Target, the nitrogen regulatory protein P-II from Roseovarius: MQTHKAKRVEITIESVMQSRLTDALRDAGVTGYTILPVLGGSGRSGEWSRSGQVSRAGGMVQVTCIIRPDRLDALLDAAFQVVERHIGVVCVIDCDVLRAERF

Starting design, a 67-residue minibinder: SKRKIWLIIFFLGKRYEFVFYTSGNSAIPSHTDDPDKDELSVHVQLADGSRFLLTLTKDKTTEEELN

Predicted starting complex, target first:
């Protein structure tokens, strides 16, 4: 069975930036992505949750996609420009895919 | 048989990069920020059970493995 190298990219950003990020991904040639709401999290300073928010200004979303390795730098640059001074957390994982023509 | 996981954090108009090696295929970052201190804490749990705390401020970055 033939496999191809790819990058799985998980981008967690403030929800106000969601449409700008997905627009930038499409402009960079990324056609397949999934958008997931972030319901909450936990860290050193304590726990936080969207369900307890009066405003959605602190809300986060996660956008995930699988891309060809040669597109990673351009994707990261586009995401960085969109985020400006807000918070973004990006996890990049090497993976193998069966159908390279879809990426 | 360790897998490379690249974590990039955008904070205060900067790009911070960390590389983790793990026997698993996932890293689960979670974060909290303190706007009063321009400080971001990122907890990273790797699939092998390792946990790290990354603390980012304007002037410095620290990385601490948690037990």
């Amino acid at each position: 069975m033939q496999t191809h190298k790819a990058k799985r990219v998980e981008i967690t950003i403030e929800s106000v930036m969601q449409s700008r990020l997905t627009d930038a991904l499409r402009d960079a040639g990324v056609t397949g992505y999934t958008i997931l709401p972030v319901l909450g999290g936990s860290g050193r300073s304590g726990e936080w949750s969207r369900s307890g928010q009066v405003s959605r200004a602190g809300g986060m979303v996660q956008v995930t996609c699988i891309i060809r390795p040669d597109r990673l730098d351009a994707l990261l640059d586009a995401a960085f420009q969109v985020v400006e001074r807000h918070i973004g957390v990006v996890c990049v994982i090497d993976c193998d895919v069966l159908r390279a023509e879809r990426f | 048989s360790k897998r490379k996981i690249w974590l990039i954090i955008f904070f205060l108009g900067k790009r911070y990069e960390f590389v983790f090696y793990t026997s698993g295929n996932s890293a689960i970052p979670s974060h909290t920020d303190d706007p009063d201190k321009d400080e971001l804490s990122v907890h990273v749990q790797l699939a092998d059970g390792s946990r790290f705390l990354l603390t980012l401020t304007k002037d410095k970055t620290t990385e601490e493995e948690l037990n």

The site centred on a target strand running from Gly88 to Cys95, the adjoining helical surface from Leu72 to Val83, and the connecting loop that carries Ile87. The binder's first strand paired with the target strand through backbone hydrogen bonds to Gly88, Val90 and Val92. Its second strand reached the helix, and its remaining strands lay against target Ile87, Val89 and the stretch from Ser42 to Arg44. All structures and binding outcomes described here were computed predictions, not experimental measurements. Each mutant carried substitutions in the binder and was compared with the parent sequence, the best design up to that point.

F10I+R15F replaced Phe10, which lay among target Ala79, Phe80, Val83, Gly88 and Val90, and Arg15, which formed a salt bridge with target Asp77 and leaned on Phe80. Predicted binding was much weaker, and the mutant could not be placed reliably on the target. Losing the aromatic ring, the charge pair or both may have been responsible.

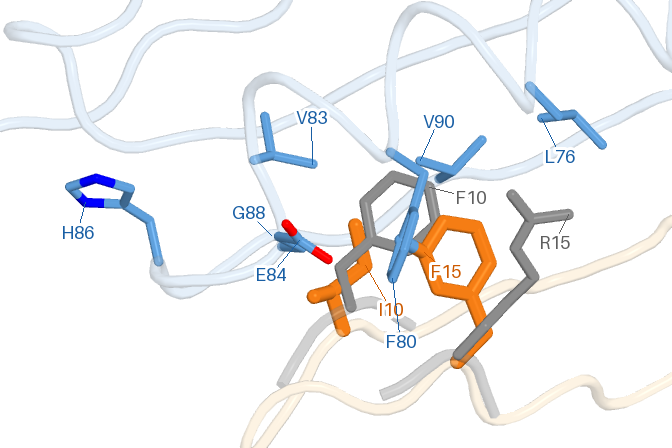
Substitutions F10I+R15F near target Leu76, Phe80, Val83 and Val90, with old side chains in gray, new ones in orange and target residues in blue. The close-ups each come from a single predicted structure, whose polar contacts are dashed; the description keeps to bonds found in a majority of the models.

K4H+I5V altered the start of the first strand, where Lys4 grazed target Val92 and Asp94 and Ile5 rested on target Ile93. Predicted binding was essentially unchanged, and the parent sequence was kept. His4 remained peripheral, while Val5 only brushed target Cys91, Val92 and Ile93, suggesting that close packing at position 5 was not critical.

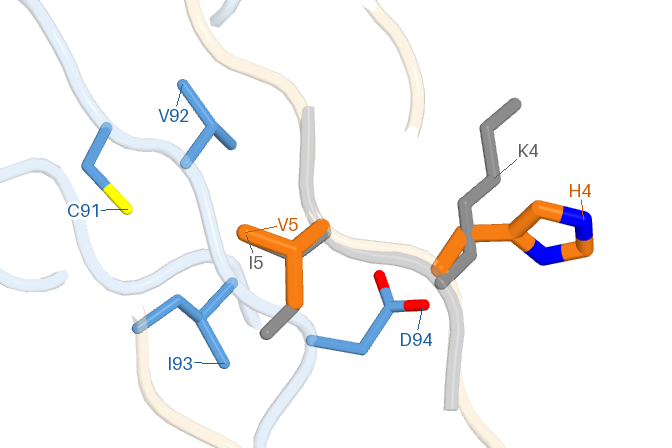
Substitutions K4H+I5V beside target Cys91, Val92, Ile93 and Asp94.

I8V+D33H shortened Ile8, which contacted target Leu76 and Val90, and replaced Asp33, a third-strand residue against target Ile87. This mutant came out ahead in the prediction and became the parent sequence. Val8 kept the backbone hydrogen bond to Val90 but gave up the side-chain packing, His33 still met Ile87, and binder Thr32 lost contact with target Gly43. Removing a negative charge beside a hydrophobic residue may have helped, although the two substitutions were not separated.

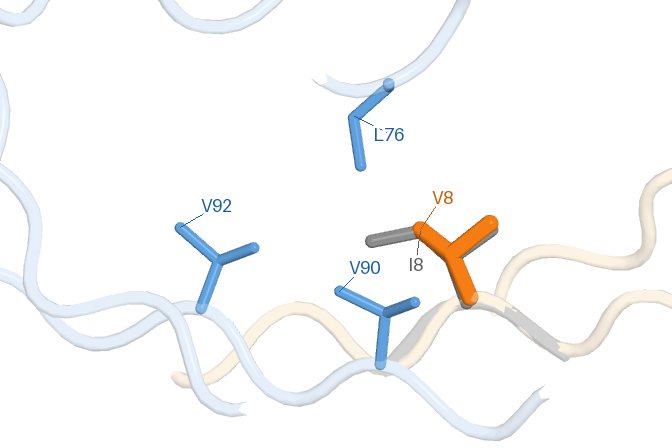
Substitution I8V with target Leu76, Val90 and Val92.

In R3L+S30T, the original Arg3 had only marginal contact with target Asp94, and Ser30 was hydrogen-bonded to the backbone of target Ser42. Predicted binding was reduced. Leu3 was as marginal as the arginine, whereas Thr30 lacked the hydrogen bond, a loss that plausibly contributed.

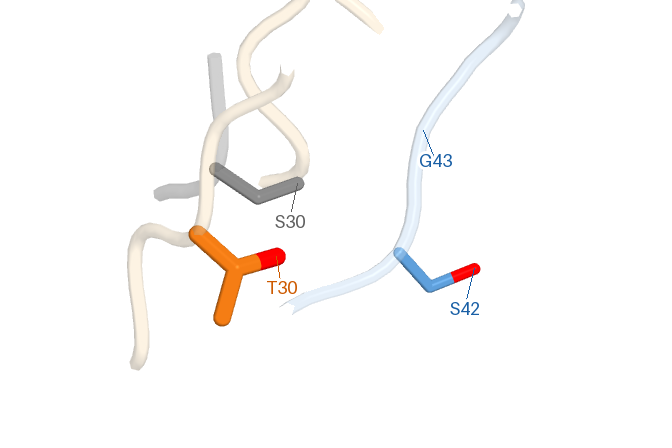
Substitution S30T next to target Ser42 and Gly43.

V8M lengthened a residue whose only steady contact was its backbone hydrogen bond to target Val90. The mutant fell far behind in the prediction. Met8 reached target Leu76, Val90 and Val92, and binder Ile9 gained contact with Val89. However, binder Phe10 lost target Ala79, and Arg15 lost both Leu76 and its salt bridge to Asp77. The longer side chain probably made its own contacts at the expense of more valuable ones along the helix.

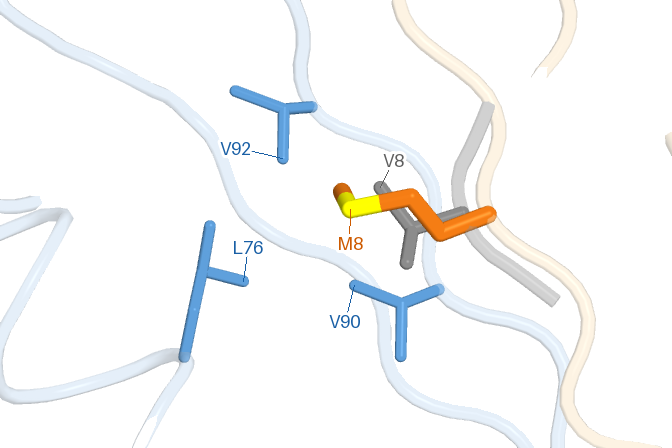
Substitution V8M among target Leu76, Val90 and Val92.

R3E+F10L reversed the charge of Arg3, on the fringe of target Asp94, and changed Phe10 in its pocket between the target's helix and strand. Predicted binding was greatly reduced, with no dependable bound arrangement. Because Arg3 had touched so little, the likelier cause was that leucine could not fill the space occupied by the ring, although repulsion between Glu3 and Asp94 could have added to it.

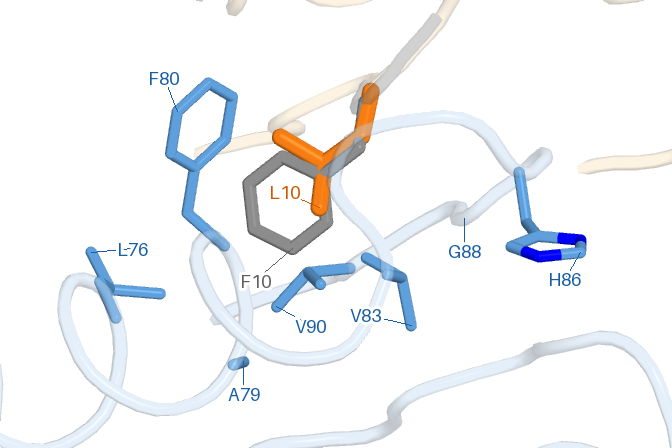
Substitution F10L with target Ala79, Phe80, Val83, Gly88 and Val90.

K4T+K14R exchanged two lysines at the rim: Lys4, lightly touching target Val92, Ile93 and Asp94, and Lys14, just reaching target Phe80. The mutant was about level with the parent sequence in the prediction and was not adopted. Both new residues made the same faint contacts, consistent with a minor role for these side chains.

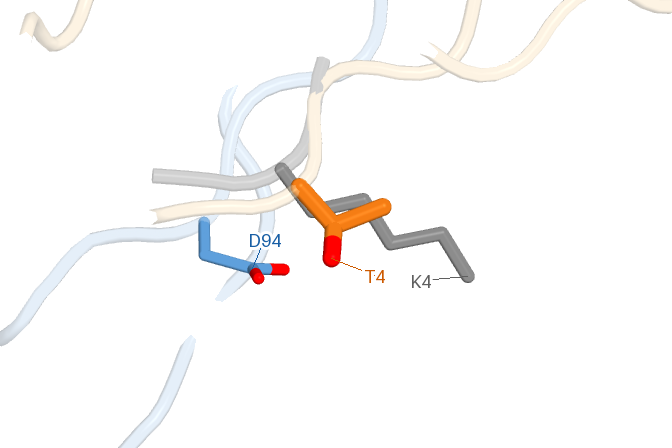
Substitution K4T near target Asp94.

R15K changed Arg15, which in this parent sequence lay against target Leu76, hydrogen-bonded to its backbone and paired with Asp77. Predicted binding was far weaker, and no reliable complex emerged. Since lysine preserved the positive charge, the position seemed to depend on arginine's longer reach and its flat guanidinium group, which can donate several hydrogen bonds at once.

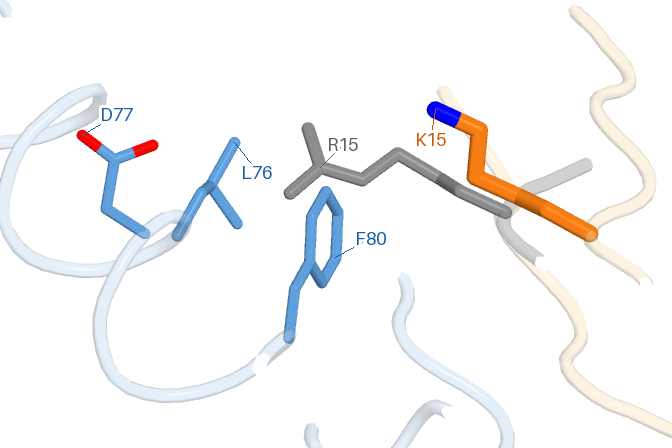
Substitution R15K facing target Leu76, Asp77 and Phe80.

I28R put a charged side chain in place of Ile28, a third-strand residue with no persistent contact with the target. Predicted binding improved, and the substitution was carried forward. Arg28 had no persistent contact either, so the interface contacts did not explain the gain.

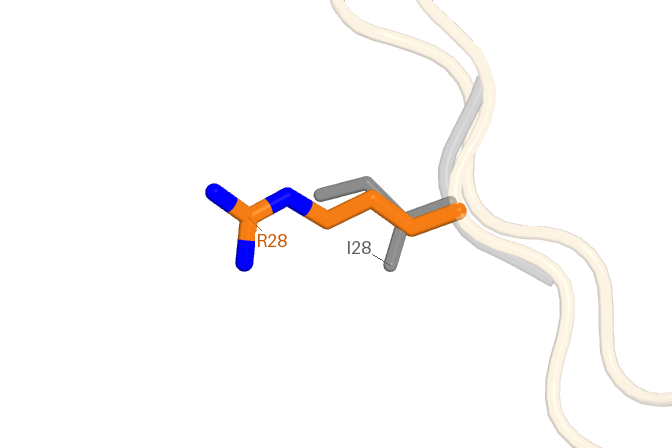
Substitution I28R, with no target residue close enough to be drawn.

I5V+V8N changed Ile5, which rested on target Ile93, and Val8, which paired through its backbone with target Val90. The mutant came out far behind in the prediction. Both interactions survived, but binder Arg3 lost a contact with Ile93 and Trp6 lost one with target Leu76. As I5V had been tolerated earlier alongside K4H, asparagine was the more probable cause: it is polar, was placed in hydrophobic surroundings, and favors strands less than valine does.

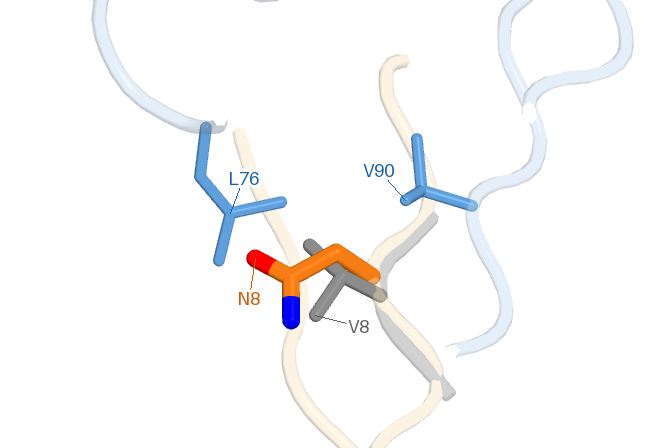
Substitution V8N beside target Leu76 and Val90.

H31D replaced the third-strand His31, whose ring sat against target Met60 and Ile87. Predicted binding was sharply reduced. Asp31 formed a backbone hydrogen bond with target Gly43 but made neither packing contact, and binder Arg3 again lost target Ile93. A short, charged side chain was probably a poor match for this nonpolar patch.

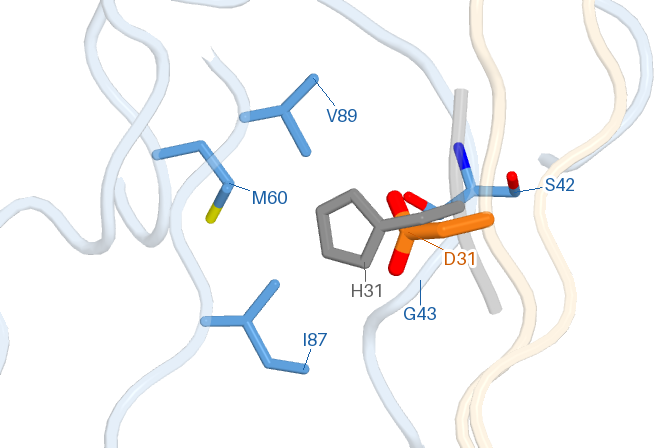
Substitution H31D with target Gly43, Met60, Ile87 and Val89.

F10E+R51E introduced glutamates at Phe10, in the pocket lined by target Ala79, Phe80, Val83 and Val90, and at Arg51, a fifth-strand residue without a regular target partner. Predicted binding was much weaker, and the binder's placement became uncertain. The cost of burying a carboxylate in a hydrophobic pocket was the simplest explanation, though R51E was not tested alone.

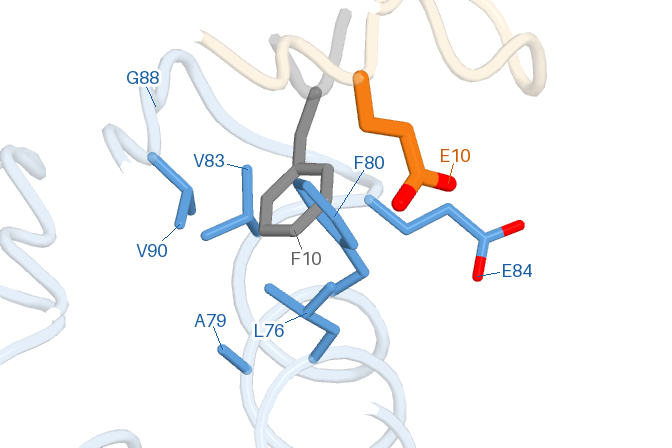
Substitution F10E among target Ala79, Phe80, Val83, Glu84 and Val90.

R15F+H33Y replaced Arg15, then engaged with target Asp77 and Phe80, and His33, which lay on target Ile87. In the prediction this mutant trailed the parent sequence by a wide margin and had no well-defined bound position. Phenylalanine can form neither a salt bridge nor arginine's hydrogen bonds, and the result agreed with the sensitivity seen for R15K. The effect of Tyr33 remained unresolved.

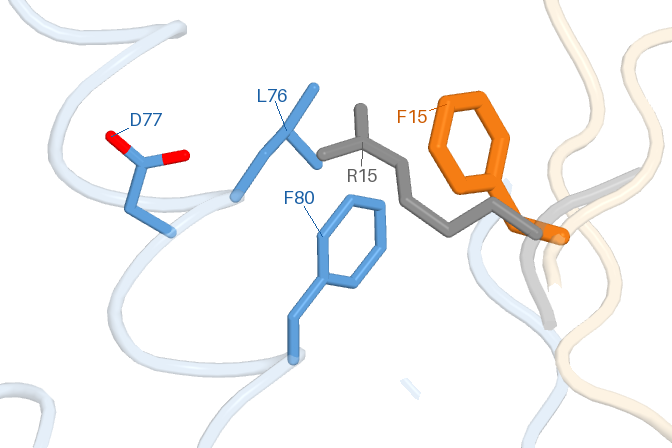
Substitution R15F near target Leu76, Asp77 and Phe80.

W6L+H31L placed leucines at Trp6, which spanned target Leu72, Leu76 and Val92, and at His31, against target Met60 and Ile87. Predicted binding was stronger, and the mutant became the parent sequence. Leu6 retained only the packing and backbone hydrogen bond with Val92, while Leu31 shifted onto target Val89. Binder Leu7 also gained contact with Val89, and Val8 with Leu76. A closer hydrophobic fit around Val89 may have outweighed the lost contacts, but neither substitution could be credited individually.

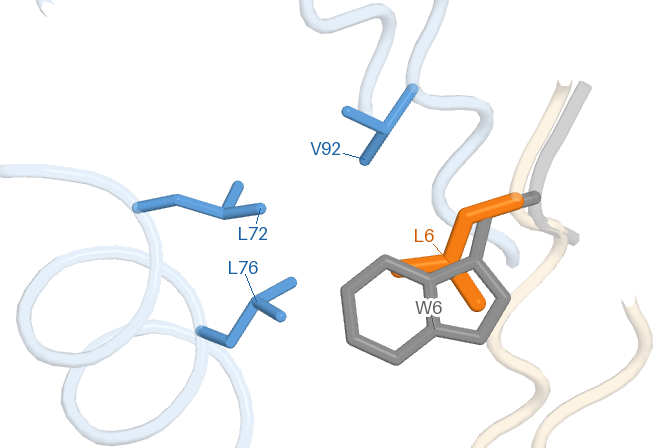
Substitution W6L with target Leu72, Leu76 and Val92.

K4R changed Lys4, which still only skimmed target Val92, Ile93 and Asp94. Predicted binding stayed about the same, and the lysine was retained. Arg4 came close to the like charge of target Lys7, apparently at little cost at the edge of the interface.

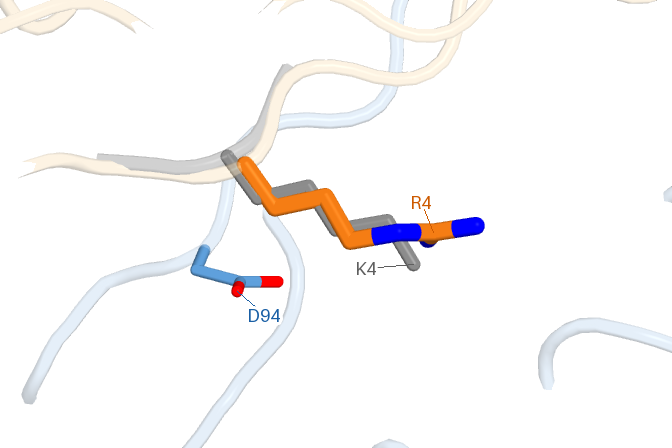
Substitution K4R beside target Asp94.

T32V exchanged a hydroxyl for a methyl group at Thr32, which had no lasting target contact in this parent sequence. It left predicted binding effectively unchanged and was not kept. Val32 also stayed free of steady contacts, which probably explained the indifference.

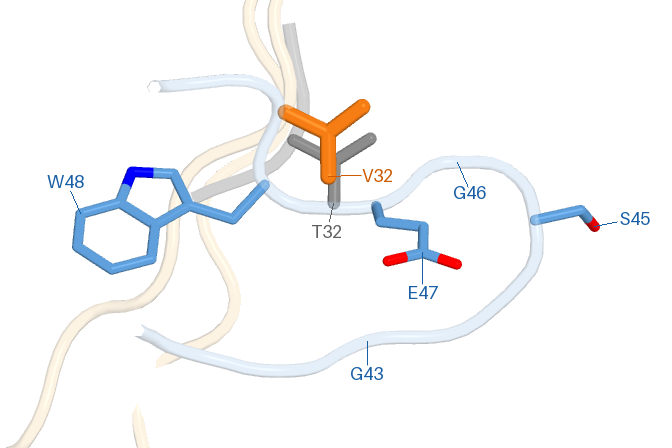
Substitution T32V near target Gly43, Ser45, Gly46, Glu47 and Trp48.

The best design overall carried W6L+I8V+I28R+H31L+D33H. It came out far ahead of the starting design in the prediction, and its interface was modelled with confidence.

Final sequence: SKRKILLVIFFLGKRYEFVFYTSGNSARPSLTHDPDKDELSVHVQLADGSRFLLTLTKDKTTEEELN

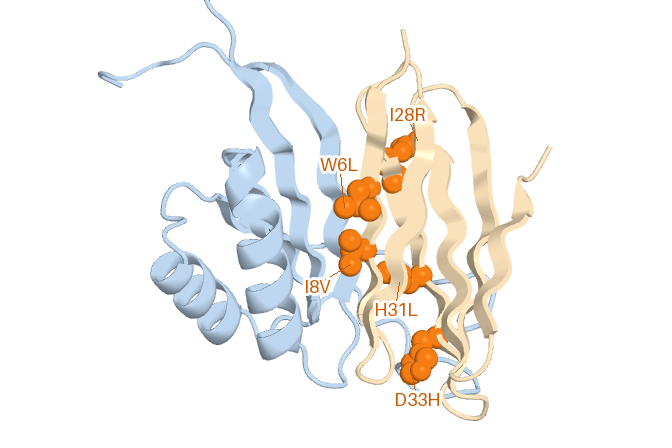
The whole final complex, with the target in pale blue, the binder in pale orange and side chains that differ from the start as orange spheres.

Taken together, the predictions favored a binder strand paired with target Gly88, Val90 and Val92 and held against the helix by two side chains: phenylalanine at binder position 10, in the hydrophobic pocket, and arginine at position 15, opposite target Asp77. Every mutant that changed either fared much worse, although only Arg15 was tested alone. Position 8 suited a compact, β-branched hydrophobic residue, and leucine sufficed at position 6 when accompanied by Leu31. Over target Ile87 and Val89, the favored design presented Leu7, Phe11, Pro29, Leu31, His33 and Leu40, a largely nonpolar surface. Arginine was preferred to isoleucine at position 28 for unexplained reasons, Ser30 appeared worth keeping, and positions 4, 5, 14 and 32 tolerated modest changes. The predictions argued against long or polar side chains at position 8, aspartate at position 31, aliphatic or acidic replacements for Phe10, and even lysine in place of Arg15.